Mutating an antibody Fv against the ferric uptake regulation protein

The target is the ferric uptake regulation protein: MKAKVSHDDRSSGHAHAQTPNLEHFRTVLHEHMLKRGLRTTDQRKLIVETFFHSPNHVSIEELLAEVRRQDPKVGYATVYRTLKLLTECGVAFERKFGDGLTRYELADEESHHDHLICVDCNKIIEFEEPKIEELQERVAARYGFVLKSHKHEMYGTCSECQAKARGSIRRTGN

The starting Fv, numbered sequentially along each chain, is: VH: QVQLQESGPGLVKPSQTLSLTCSFSGFSLSDDNYEVGWIRQPSGKGLEWLAHISSFDFKLYNPSLKSRLTISKDTSKNQVSLKITSVTAADTAVYFCARAGRREYSIGSWGQGTLVTVSS VL: DIQMTQSTSSLSASVGDRVTITCRASQSIINSLNWYQQKPGKAVKLLIYWASNLQSGVPSRFSGSGSGTDYTLTISSLQQEDFATYFCQQASSFTITFGQGTKLEIK

Structure prediction before any mutation:
Amino acid sequence: MKAKVSHDDRSSGHAHAQTPNLEHFRTVLHEHMLKRGLRTTDQRKLIVETFFHSPNHVSIEELLAEVRRQDPKVGYATVYRTLKLLTECGVAFERKFGDGLTRYELADEESHHDHLICVDCNKIIEFEEPKIEELQERVAARYGFVLKSHKHEMYGTCSECQAKARGSIRRTGN
Amino acid sequence: QVQLQESGPGLVKPSQTLSLTCSFSGFSLSDDNYEVGWIRQPSGKGLEWLAHISSFDFKLYNPSLKSRLTISKDTSKNQVSLKITSVTAADTAVYFCARAGRREYSIGSWGQGTLVTVSS
Amino acid sequence: DIQMTQSTSSLSASVGDRVTITCRASQSIINSLNWYQQKPGKAVKLLIYWASNLQSGVPSRFSGSGSGTDYTLTISSLQQEDFATYFCQQASSFTITFGQGTKLEIK
């Protein structure tokens, strides 16, 4: 299994190319909001644009804090509702880590990014395996689903933590 | 080929405004995937991030310096500018222009830097 | 907000040595950690991004590892050209911060 980190661009911050551009995501959200009878407000636009430029795996608290630097009147509930809209239309993915914190990421990180998470040291390996993707789609179709999105996180012990545990046992006498 | 070049005054007197310009080539800030920003390094010291700006005019500033910093861009000229008001000797540093990817904030392209000295 | 600490400011080593440089974050940064090399008179160079991914054009003797708050840069067999200052940098928050740097010197 080979870990894949975003794109094969190696010349620097070239998170370029086949990722969806942000204008596409703005359009998708706009259409979703129209279907829901919602209008774009200045506060929602600020939240959305701040999220588009957020670090990976941003929490509501982090996003709220940064948004408030520009508009102190923005509340937690407005940020939460905006993130739920983004999640509903597939622009954002909600993730939970072993520590119970909920975080959000933008789908332009190849929306099918899967994670291996070490429960001992919290190492995260992002990977993509086409055969897993293929099987997920086939299972969905077998049960009559049109797959919109998926979350795939596997929890275990990484090779470094396995080695430390074995080394400790040998050194401490067995 | 990505290139970034800093232009600045070399010497600035205390209390004045320091103005820096970055001219770049090989990419455009009209592309949502890139951000251009400024990092400085006082002599013999570490790197300090100052600010960066994106295609959508989204700006982030180092909060410890935010009241003194203004970043702006001219997309048609492939330029990004930084102003630092009310400079003191503590602002003497090499100033780097740099391009980062939006997703990783990894800074893969750096200018050579320009020295700015604040002295009376 | 997130403080990055490189506890060793200077490190002496010989060509061929295995060198490990450490970096600690004041809170978990979920592998949002980059490593840079700086030599006098040269442009700063990105080595490792996302804790463990080798930047294009960087020799395979460089590697990164770690998780949570603790990260390391390893040079498996030090070469003459590797004597430089190394910085870690976090990108887990809206504020970008660097470690203080570790200068790698000839023993």

All structures here are predicted, and every effect on binding is computed from them rather than measured.

Heavy-chain G108D with light-chain I30G is predicted to diminish binding sharply. Light-chain I30 lies against target H57, F97, R103 and I124, while heavy-chain G108 only grazes target S12 and G13. Glycine would give up that light-chain packing, a plausible cause, but the variant cannot be placed reliably on the target. The starting design remains the running best.

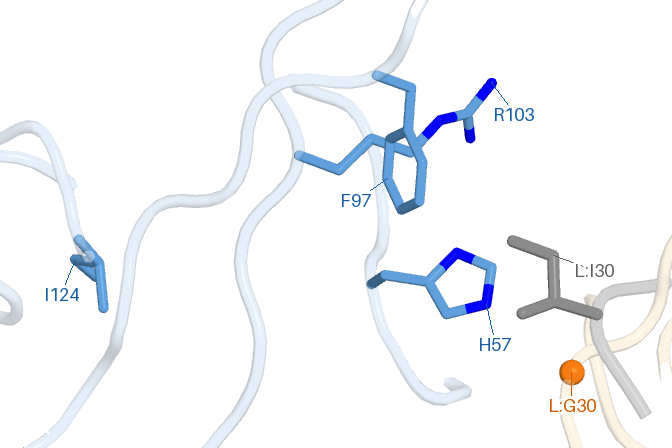
Light-chain I30G beside target H57, F97, R103 and I124, with the old side chain gray, the new one orange and the target blue. The close-ups each come from a single predicted structure, whose polar contacts are dashed; some don't hold up in repeat predictions, and the text doesn't count them.

With heavy-chain Y34E and R103M plus light-chain S92G, predicted binding is again greatly reduced. Originally, heavy-chain Y34 rests on target H16, heavy-chain R103 rests on target E109, and light-chain S92 brushes target P55 and E62. Removing a positive charge beside an acidic stretch may hurt, but no dependable complex emerges to show it, and the mutations are dropped.

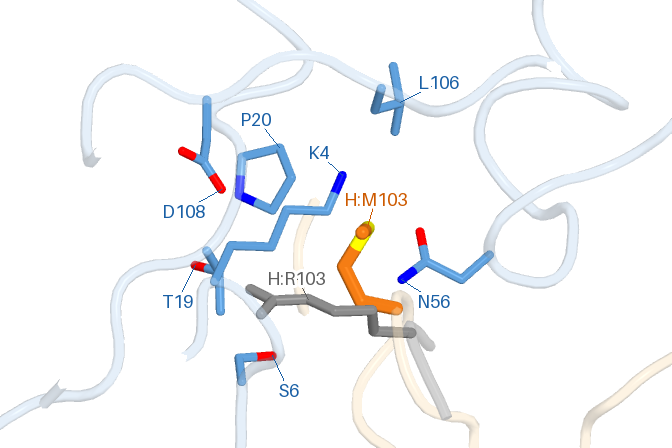
Heavy-chain R103M with target residues including N56, L106 and D108.

Heavy-chain Y61N and S109L with light-chain T95Q reduce predicted binding and are discarded. The new asparagine just reaches target R69, light-chain position 95 skims that arginine before and after, and heavy-chain position 109 has no stable contact either way. The Fv shifts, but these marginal contacts do not explain the loss.

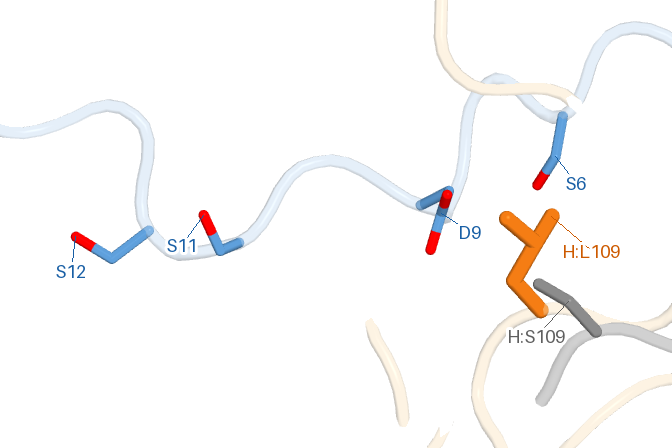
Heavy-chain S109L near target S6, D9, S11 and S12.

Pairing heavy-chain L60N and R99H brings a large fall in predicted binding, so the starting design stands. L60 sits against target E66, whereas R99 has no lasting contact. The polar asparagine may pack less well, or the histidine may disturb the base of CDR-H3. Without a trustworthy model of the complex, neither idea can be checked.

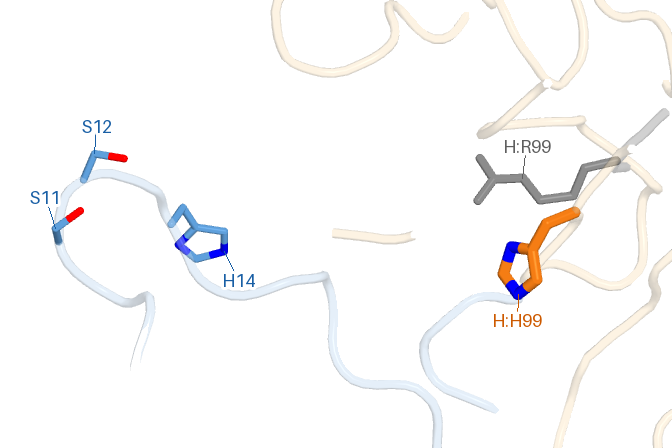
Heavy-chain R99H near target S11, S12 and H14.

Heavy-chain F58I, Y105F and G108F with light-chain Q55I leave predicted binding about unchanged. In a shifted pose, heavy-chain position 58 keeps target H53 but trades T50 for E49, and heavy-chain F108 meets target D8. The other mutated sites stay peripheral. Heavy-chain E35 gains a hydrogen bond to target H53, while light-chain I30 loses target R103. Gains and losses seem to cancel, and nothing is kept.

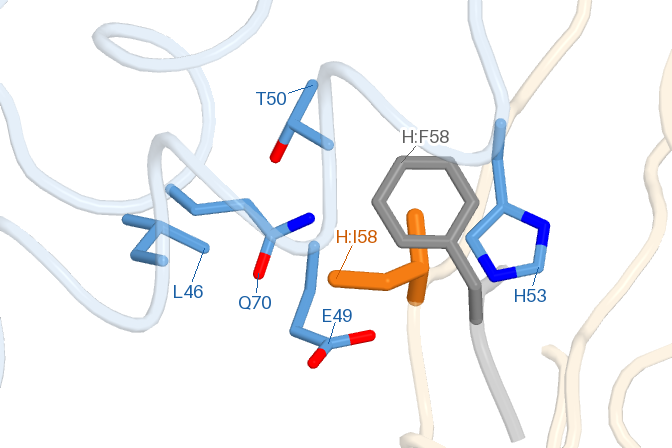
Heavy-chain F58I with target residues including E49, T50 and H53.

Heavy-chain Y105R alone is predicted to boost binding and becomes the running best. The tyrosine has no steady partner, but the arginine hydrogen-bonds to the backbone of target H53. Its long, flexible side chain ends in hydrogen-bond donors well suited to a backbone carbonyl. That apparently outweighs what the accompanying shift costs: the salt bridge from heavy-chain D32 to target R26, and the packing of heavy-chain F56 against target E49.

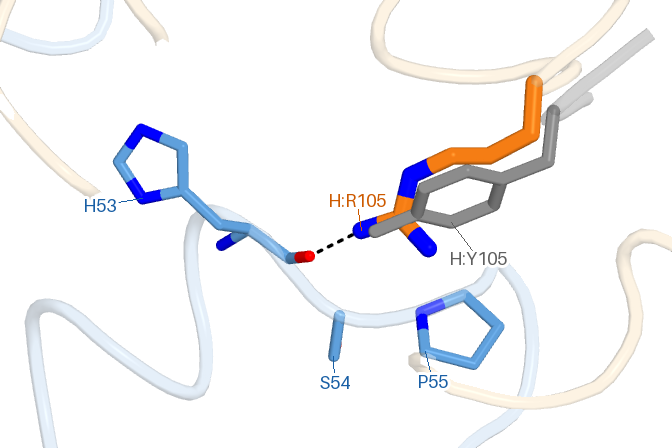
Heavy-chain Y105R beside target H53, S54 and P55.

Adding heavy-chain F56D and E104Q and light-chain I30L improves predicted binding, and all are carried forward. Heavy-chain F56 leans on target L22 and R26; the aspartate instead forms a salt bridge with R26 and a hydrogen bond with H53, despite the like charge of target E49 nearby. As the pose adjusts, heavy-chain position 104 leaves target H14, and light-chain position 30 keeps target R103 but loses F97. The aspartate's polar pairing is an attractive explanation, though it is not tested alone.

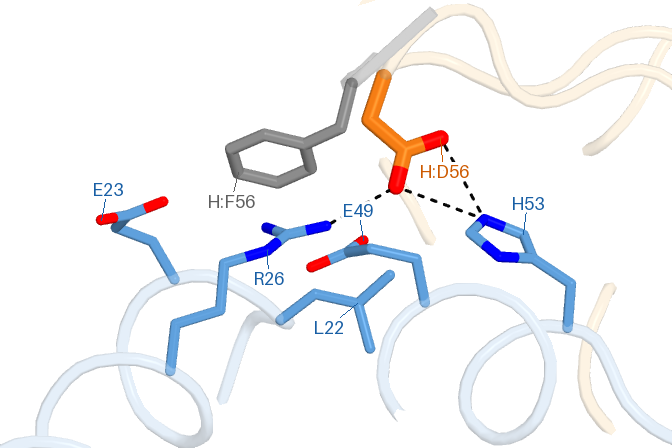
Heavy-chain F56D among target L22, E23, R26, E49 and H53.

Light-chain N53T makes no appreciable difference to predicted binding and is not retained. Neither side chain engages the target consistently, so this conservative CDR-L2 exchange has little to act on.

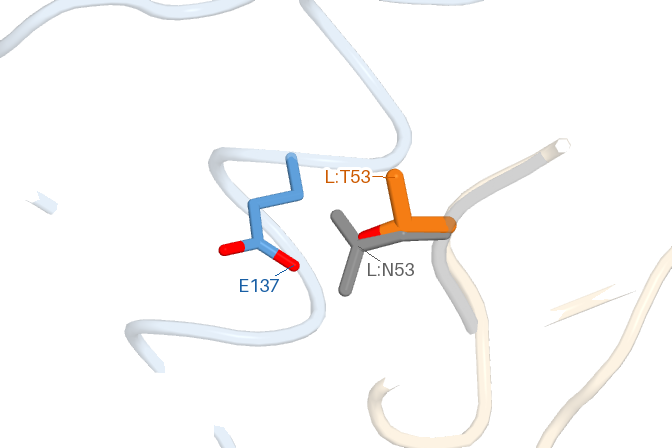
Light-chain N53T near target E137, with the old binder superimposed on the new pose.

With heavy-chain E35I and light-chain I96M, predicted binding is improved, giving a new running best. Neither position holds a target contact before or after. However, heavy-chain R103 gains a backbone-to-backbone hydrogen bond with target N56, and heavy-chain R105 settles against target P55. The effect looks indirect, perhaps through repacking within the Fv that seats CDR-H3 better.

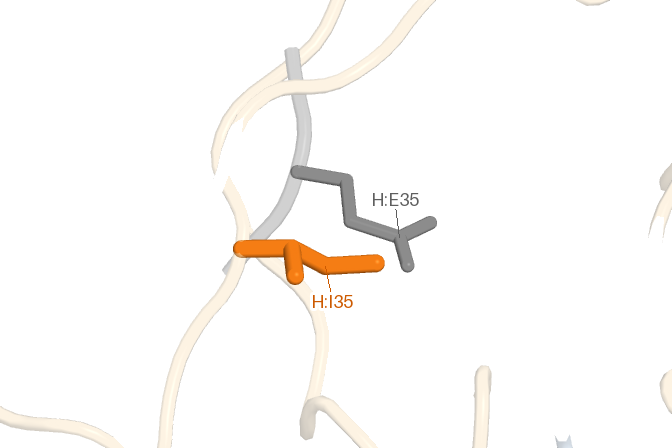
Heavy-chain E35I, with no target residue close enough to draw.

Heavy-chain Y34R with light-chain S92D and F94L is predicted to diminish binding severely and is rejected. Light-chain F94 nestles among target T50, S54, P55, V58, L63 and E66, and the smaller leucine no longer reaches the hydrophobic V58 and L63. Light-chain D92, replacing a barely engaged serine, forms a salt bridge with target R103 but approaches the acidic E62. Heavy-chain position 34 stays out of contact. An underfilled pocket and charge repulsion could both contribute.

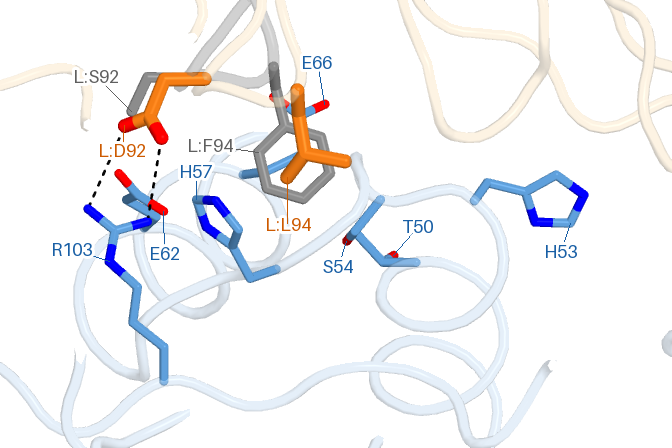
Light-chain F94L and S92D with target residues including T50, S54, E62, E66 and R103.

Heavy-chain G108D on its own leaves predicted binding essentially level and is set aside. Neither residue makes a persistent target contact. This points toward light-chain I30G as the damaging half of the earlier pair, although the background has since changed.

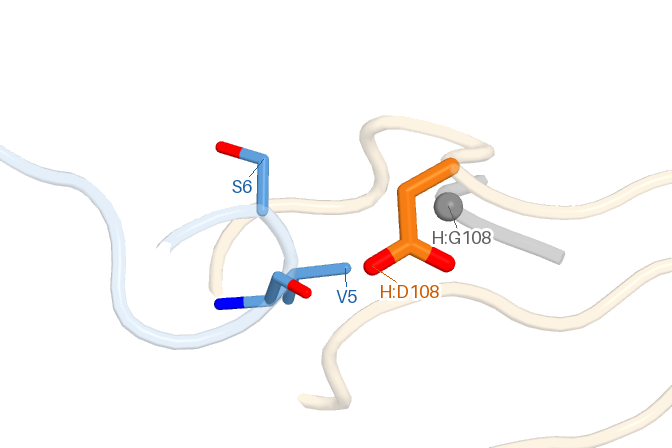
Heavy-chain G108D near target V5 and S6.

After heavy-chain D57S and Q104E, predicted binding is much the same, and the running best holds. Position 57 remains off the target, and the restored glutamate makes only glancing contact with target K4, S6 and N56. Heavy-chain L60 picks up packing against target E66, without evident net benefit.

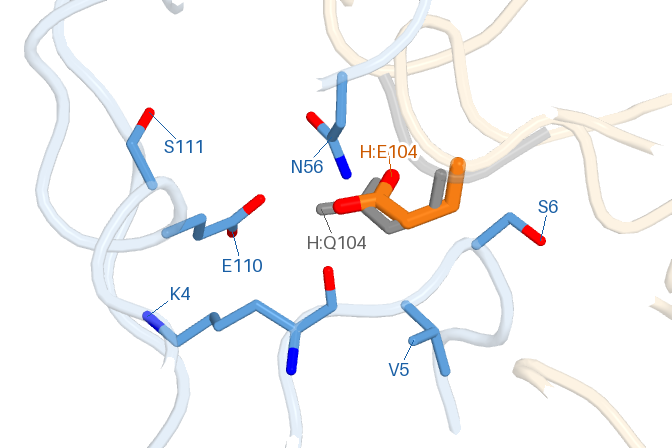
Heavy-chain Q104E with target residues including K4, S6 and N56.

Light-chain F94D reduces predicted binding drastically and is not kept. No reliable bound arrangement is found, and here a single mutation is responsible. Aspartate replaces the ring that covers target P55, V58 and L63 with a short, charged group, which would probably be costly to bury and be repelled by target E66.

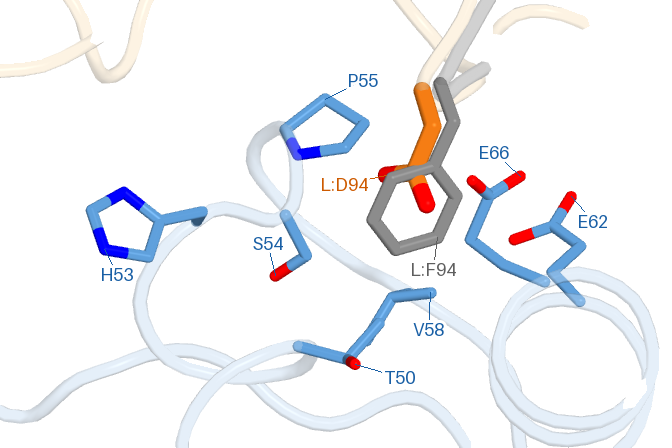
Light-chain F94D laid onto the earlier design's pose, with target residues including T50, P55, V58 and E66.

Heavy-chain S30T, S106H and G108D with light-chain A91G are predicted to boost binding, and all join the running best. None of these heavy-chain sites has a stable target contact before or after, and light-chain position 91 merely brushes target P55 throughout. Heavy-chain L60 gains packing against target E66, but that also occurs in a neutral variant, so the contacts leave this improvement unexplained.

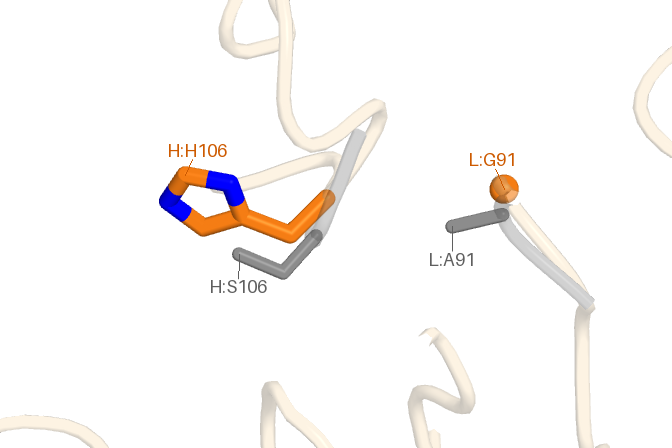
Light-chain A91G and heavy-chain S106H, with no target residue near enough to show.

Heavy-chain D56F, G101H and Q104E with light-chain S32G lower predicted binding and are dropped. The phenylalanine returns to lying against target L22 and R26, giving up the aspartate's salt bridge to R26 and hydrogen bond to H53. The other sites touch the target lightly or not at all. This mirrors the earlier gain and supports a preference for aspartate, though again other mutations come along.

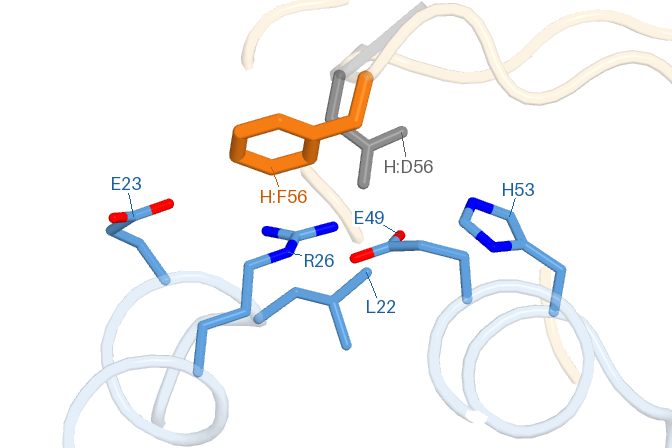
Heavy-chain D56F among target L22, E23, R26, E49 and H53.

For heavy-chain D56S and R103K with light-chain L30G and T95P, predicted binding is greatly reduced, so the running best stays. Heavy-chain R103 grips target N56, L106 and D108. Lysine keeps a hydrogen bond to N56 and the salt bridge to D108 but, lacking the broad guanidinium group, loses the packing and backbone hydrogen bonds. Heavy-chain S56 hydrogen-bonds to target R26 and E49 without a charge pair, and light-chain G30 abandons target F97 and R103. Light-chain P95 meets target R69, while the shifted pose draws light-chain F94 off target T50 and S54. Any of these losses could matter.

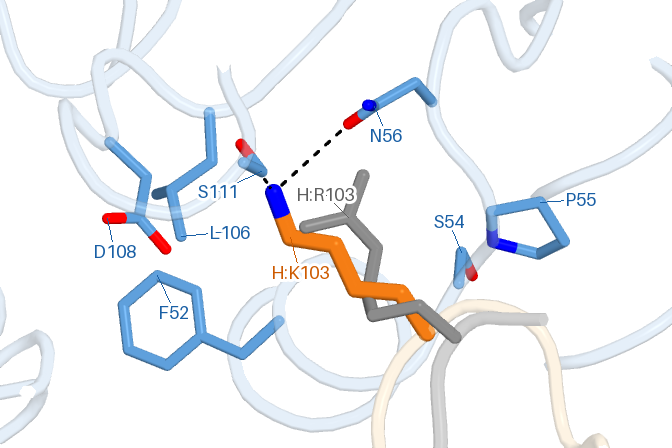
Heavy-chain R103K with target residues including N56, L106 and D108.

The best design overall carries heavy-chain S30T, E35I, F56D, E104Q, Y105R, S106H and G108D, and light-chain I30L, A91G and I96M. Its interface is modelled with confidence, and its predicted binding is greatly improved over the start.

Its sequence is: VH: QVQLQESGPGLVKPSQTLSLTCSFSGFSLTDDNYIVGWIRQPSGKGLEWLAHISSDDFKLYNPSLKSRLTISKDTSKNQVSLKITSVTAADTAVYFCARAGRRQRHIDSWGQGTLVTVSS VL: DIQMTQSTSSLSASVGDRVTITCRASQSILNSLNWYQQKPGKAVKLLIYWASNLQSGVPSRFSGSGSGTDYTLTISSLQQEDFATYFCQQGSSFTMTFGQGTKLEIK

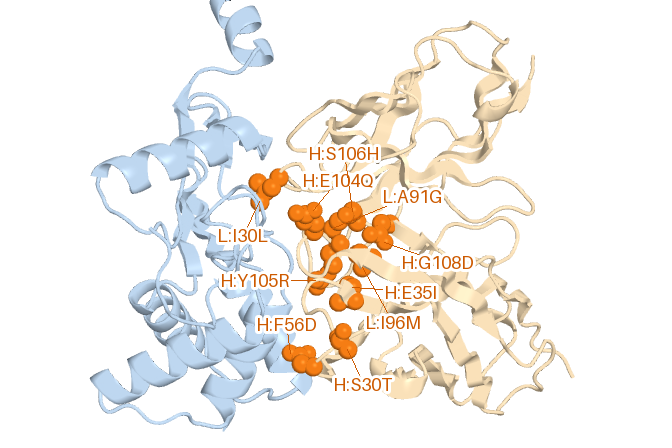
The whole final complex, with the target pale blue, the binder pale orange and side chains that differ from the start as orange spheres.

The predictions favor a binder that combines hydrophobic packing with well-placed charges around target residues 49 to 58. The clearest requirement is a large hydrophobic side chain at light-chain position 94, where phenylalanine reaches target V58 and L63. In the heavy chain, arginines carry CDR-H3: R102 and R103 pair with target D108 and bond to the target backbone, and R105 adds a bond to the backbone of target H53. Heavy-chain position 56 appears to prefer aspartate, facing target R26 and H53, while heavy-chain F58 and L60 supply packing nearby. Light-chain position 30 suits an aliphatic side chain against target F97 and R103. Mutations outside the contact surface can also help, possibly by shaping the loops.

The predictions argue most directly against aspartate at light-chain position 94. On the weaker evidence of combined mutations, they also disfavor leucine there, glycine at light-chain position 30, an acid at light-chain position 92 beside target E62, and replacement of heavy-chain D56 or R103.